The starting design was an 80-residue minibinder that laid its first and fourth helices against a mannitol repressor from Xanthomonadales. All structures and binding effects described here were predicted by computer, not measured.

Target: MRGQQVYPGHPDAYAHFAQFEDAFRTESDRGVAVLSMCVIEELLNERISNIVGTHSPEMVKVLAPPGRWSVLADAATMLGLLSPAERDDLKVLIKIRNWFAHKAMESLAFDHADVIDHLSRLKIYERFQVNGPAPINPRERFLNGVAAIYLIICMRDGVPPFEQQSDLHMSAT

Starting design: MKENEAFVILMAIRELRLALKDGRDVAPESLEAVADASGDPEFRAKLGSSREELIEALFDLFKRVHRRYLRDRDEERRRR

Residues are the binder's unless assigned to the target. On helix 1, F7, L10 and M11 covered a hydrophobic patch around target L151, while R14, R17 and K21 formed salt bridges with target E21 and D22. Helix 4 ran past target P11, A15 and M155. This design served as the first lead.

The first variant, E3→D, M11→V and A12→F, underperformed it badly in silico. D3 lost the salt bridge to target R156, and V11 gave up methionine's packing on target A147, A148 and L151. Both shorter side chains probably lacked reach, a loss that F12's new contact with target N131 did not offset.

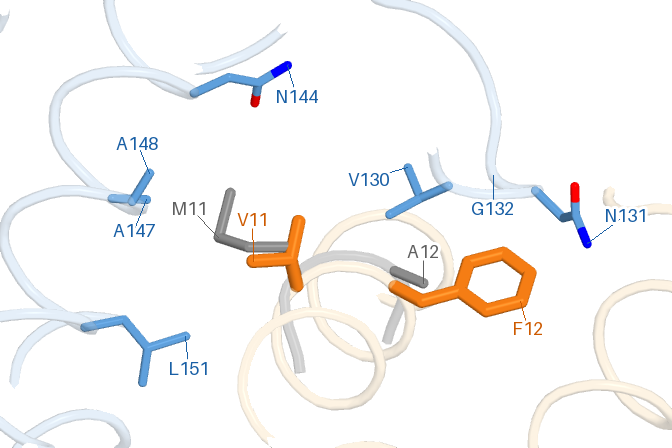
M11→V and A12→F near target N131, A148 and L151, with old side chains gray, new ones orange and target residues blue. Here and below, any dashes link polar atoms that lie close in one sampled model; only those that persist from model to model count as bonds in the text.

E3→N, L18→T and L70→Y also underperformed, though less severely. Y70 hydrogen-bonded to the backbone of target G9 and C154, but neutral N3 lost the bridge to target R156, and T18 made little contact. The lost charge pair may have outweighed the tyrosine's gains.

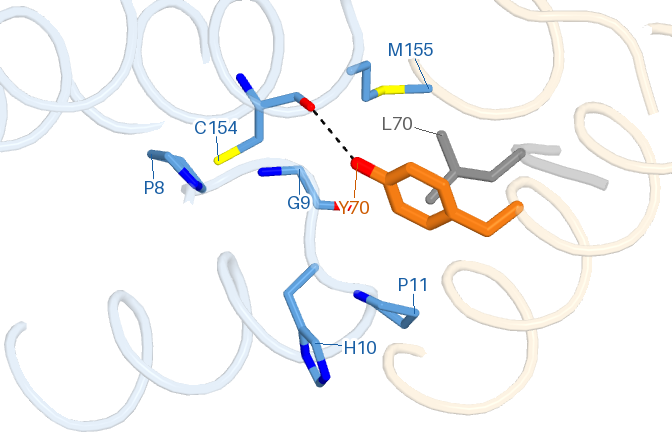
L70→Y beside target G9, P11 and C154.

With R14→M, R17→K and L70→A, performance in silico fell far below the current lead's, and no reliable binding mode emerged. R14 had hydrogen-bonded to target Y14, L143 and N144 besides pairing with target E21. Methionine cannot reproduce that polar network, making it a plausible culprit.

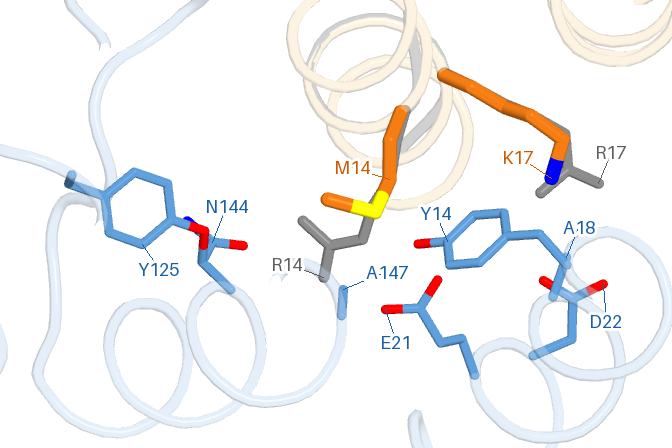
R14→M and R17→K, overlaid on the lead's pose near target Y14, E21 and D22.

Pairing E15→Y with L70→Y underperformed heavily and left the placement uncertain. E15 had only grazed target V130, P133 and N144. Since Y70 had been accommodated earlier, suspicion fell on the bulky ring at position 15.

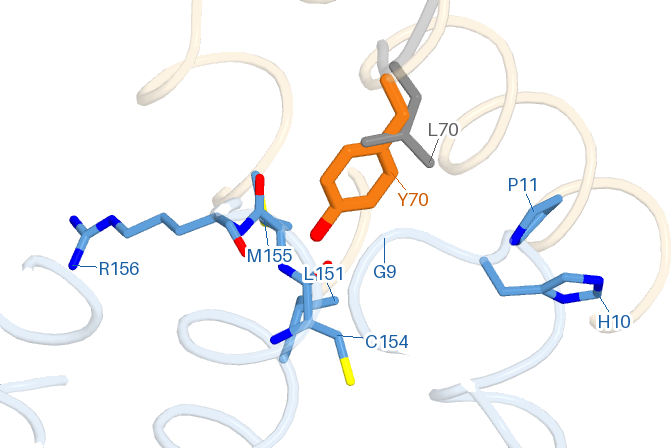
L70→Y, overlaid on the lead's pose near target G9, P11 and C154.

R14→V, E15→L and K21→Y likewise underperformed by a wide margin, without a dependable pose. The substitutions removed the positive partners of target E21 and D22 at positions 14 and 21, presumably a poor trade against an acidic surface.

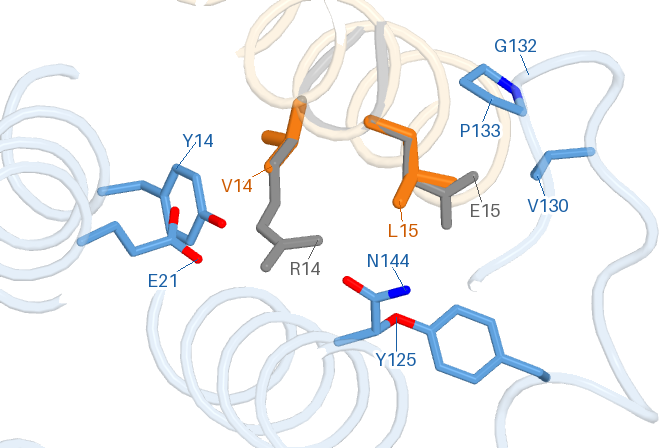
R14→V and E15→L, overlaid on the lead's pose near target Y14, E21 and N144.

The variant carrying N4→E and L18→R outperformed the current lead in silico and replaced it. E4 traded packing on target F128 for a salt bridge with target R127. Where leucine had scarcely reached target E21, R18 bridged both target E21 and E140. Either charge match could have supplied the gain.

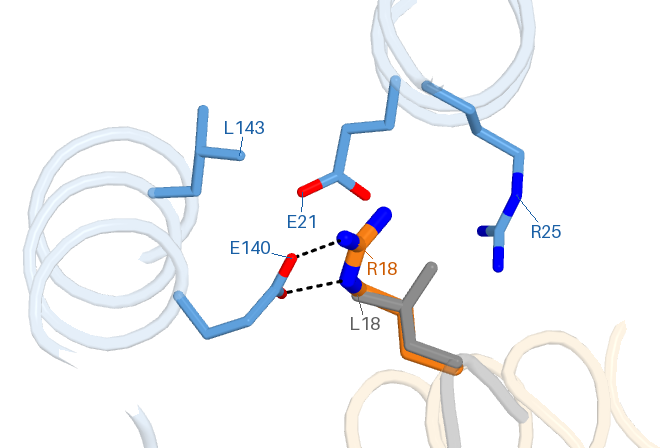
L18→R among target E21, R25 and E140.

E3→D, M11→V and K21→E sharply underperformed the new lead, and the binder could not be placed with confidence. Besides repeating the shortenings at positions 3 and 11, this variant put a negative charge where lysine had paired with target D22, probably turning attraction into repulsion.

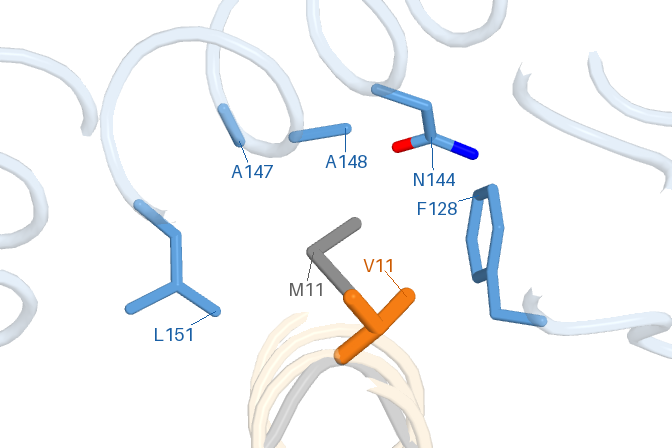
M11→V, overlaid on the lead's pose near target F128, A147 and L151.

A large shortfall in silico followed E15→Y and F62→I, and the binder moved elsewhere. In the lead, E15 lay on target F128 and V130, and F62 on target Y14 and L151. Now Y15 met target V71, D74 and M78, and I62 met target M170. Added bulk at 15 or the lost ring at 62 may have spoiled the original fit.

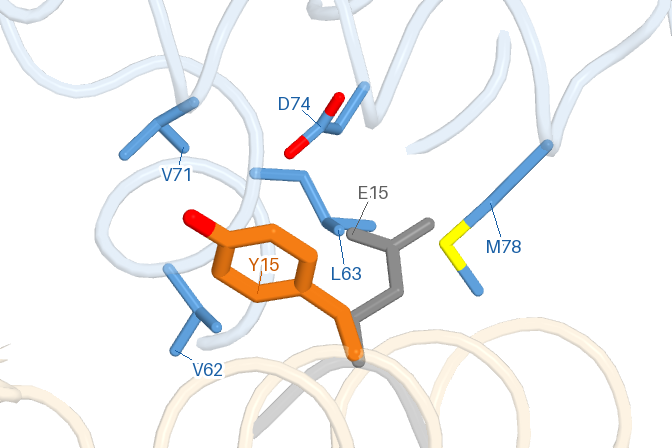
E15→Y near target V71, D74 and M78, with the old binder overlaid on the new pose.

R14→K, R17→K and R77→L underperformed severely, yielding no trustworthy pose. The lysines kept the charge facing target E21 and D22 but lacked arginine's reach and broad hydrogen-bonding group. Charge alone may therefore have been insufficient, although leucine also removed the salt bridge to target D157.

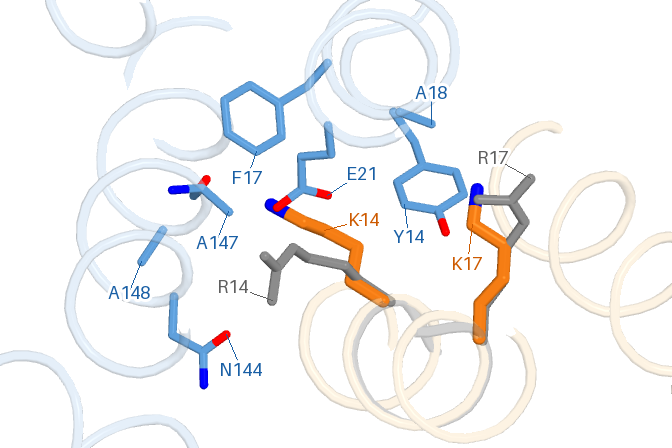
R14→K and R17→K, overlaid on the lead's pose near target Y14, E21 and N144.

L10→T with K63→R roughly matched the current lead in silico and was not retained. T10 still touched target L151 and added target Y14, while R63 turned a marginal contact with target D12 into a salt bridge. Losses elsewhere, including E4's bridge to target R127, may have cancelled those gains.

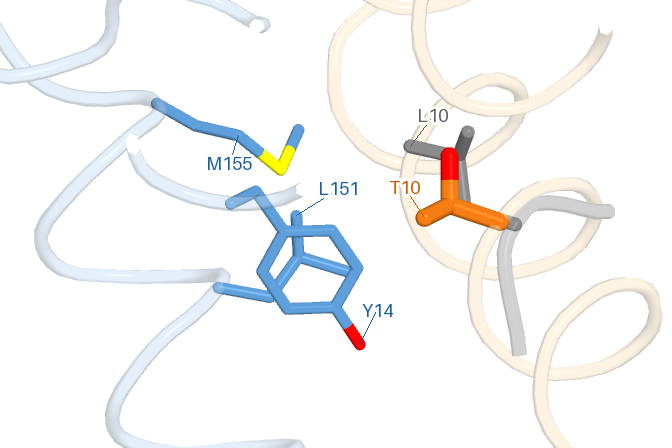
L10→T beside target Y14, L151 and M155.

The combination of F7→W and D22→E underperformed drastically, with no credible docking. F7 had nestled among target I124, F128, A148, L151, I152 and M155, where tryptophan may have been too large. A longer acid at 22 could also have worsened repulsion from target E140.

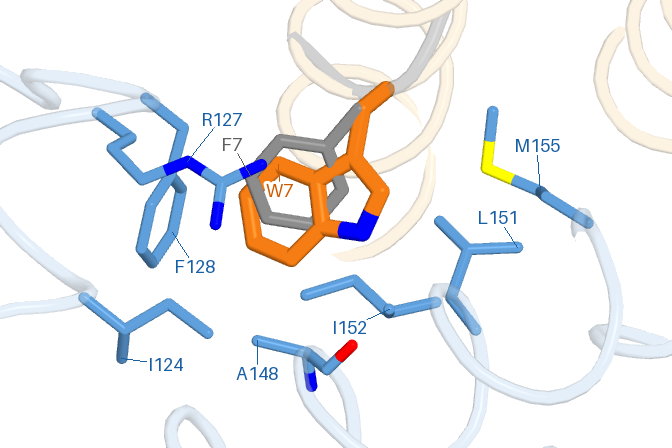
F7→W, overlaid on the lead's pose near target F128, L151 and M155.

E3→Y, M11→W and R14→D fell far short in silico too, their position unresolved. They removed the acid paired with target R156, put a large ring where flexible methionine had covered target A147 and A148, and reversed the charge facing target E21. Any of these could have been responsible.

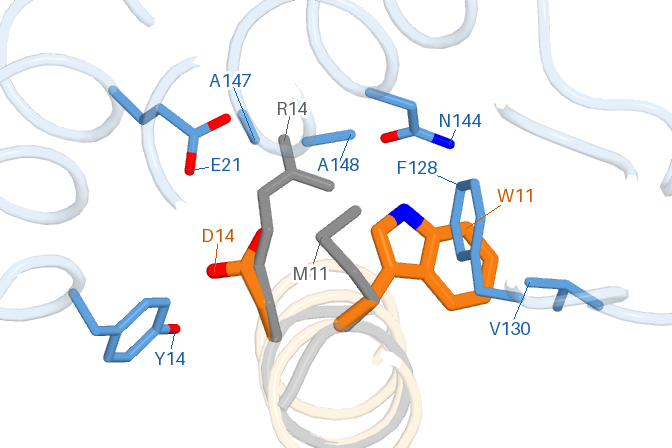
M11→W and R14→D, overlaid on the lead's pose near target E21, A147 and A148.

F59→M and R77→N outperformed the current lead and were carried forward. M59 kept only target A15 of the phenylalanine's contacts with target Y14, A15 and A18, and N77 replaced a salt bridge to target D157 with a hydrogen bond. R14 regained a hydrogen bond to target Y14, but the contacts did not clearly explain the improvement.

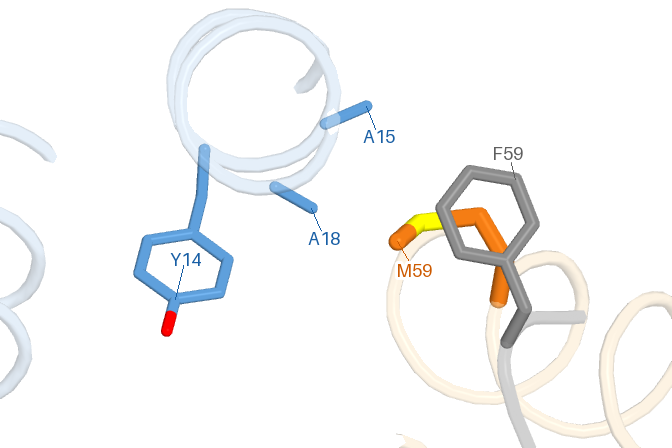
F59→M beside target Y14, A15 and A18.

Next, E15→N, K63→R and H66→F together outperformed that lead in silico and succeeded it. N15 hydrogen-bonded to target N144, which glutamate had only brushed, and R63 bridged target D12. F66 gave up histidine's hydrogen bond to the target P11 backbone but packed on target P11, C154 and M155, a suitably nonpolar setting. These gains apparently outweighed the lost bridges from E4 and R18 to target R127 and E140, though no substitution was tested alone.

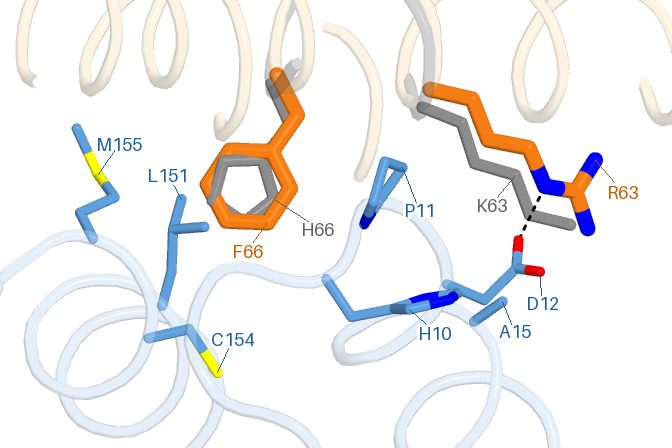
H66→F and K63→R near target P11, D12, C154 and M155.

E4→M and R67→K performed on a par with the current lead, which stayed in place. Position 4 still rested on target F128 and position 67 on target P11, suggesting that these contacts tolerated different side chains.

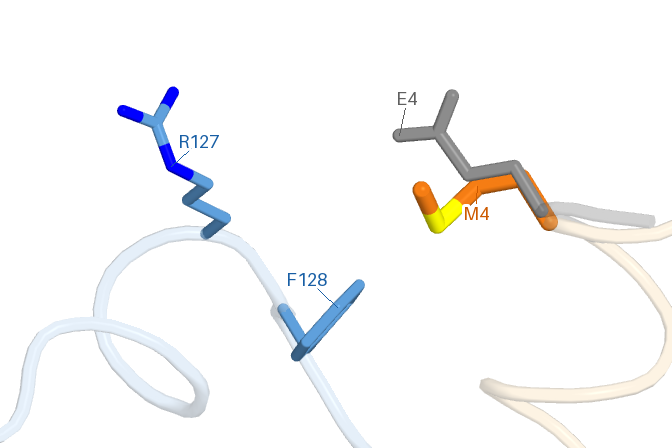
E4→M beside target R127 and F128.

R14→G, N15→H and A19→K underperformed greatly in silico and shifted the pose. Glycine had no side chain to hold target Y14, E21 and A147, and it may also have loosened the helix. H15 left target N144 for the backbone of target F162 and Q165, while K19 paired with target D167.

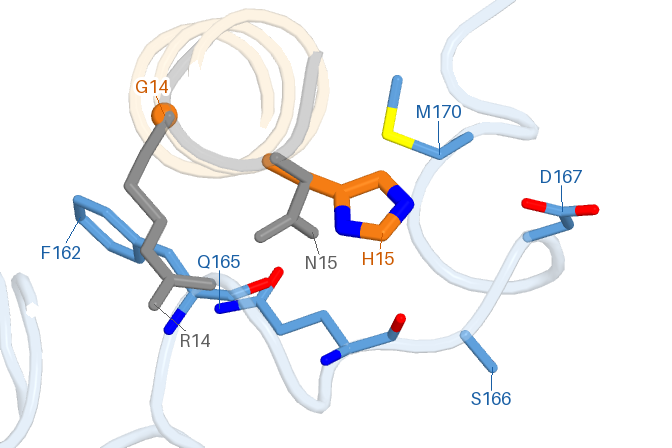
N15→H and R14→G near target F162 and Q165, with the old binder overlaid on the new pose.

The best design thus carried N4→E, E15→N, L18→R, F59→M, K63→R, H66→F and R77→N. It far outperformed the starting design in silico, with a confidently predicted interface.

Final design: MKEEEAFVILMAIRNLRRALKDGRDVAPESLEAVADASGDPEFRAKLGSSREELIEALMDLFRRVFRRYLRDRDEENRRR

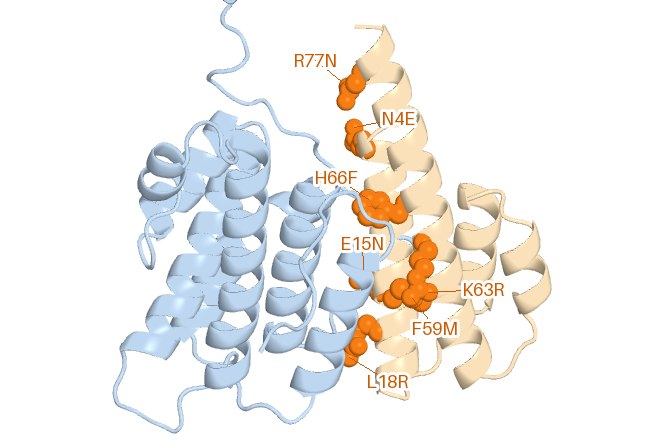
The final complex, with the target pale blue, the binder pale orange and side chains that differ from the start as orange spheres.

For this target, the predictions favored a closely fitted hydrophobic core: F7 and M11 on the patch around target A148 and L151, F62 on target Y14, and F66 against target P11, C154 and M155. Around it they favored positive side chains facing the target's acids, with R14 at target E21, R17, R18 and K21 at target D22, and R63 at target D12. E3 suited target R156, and asparagines at 15 and 77 suited target N144 and D157. Positions 4, 10 and 67 appeared more forgiving.

The predictions disfavored every variant that replaced R14, even with lysine, as well as those with tryptophan at 7 or 11, valine at 11, tyrosine at 15, no glutamate at 3, or no positive charge at 21. Because substitutions always came in groups, these preferences for individual positions remained inferences.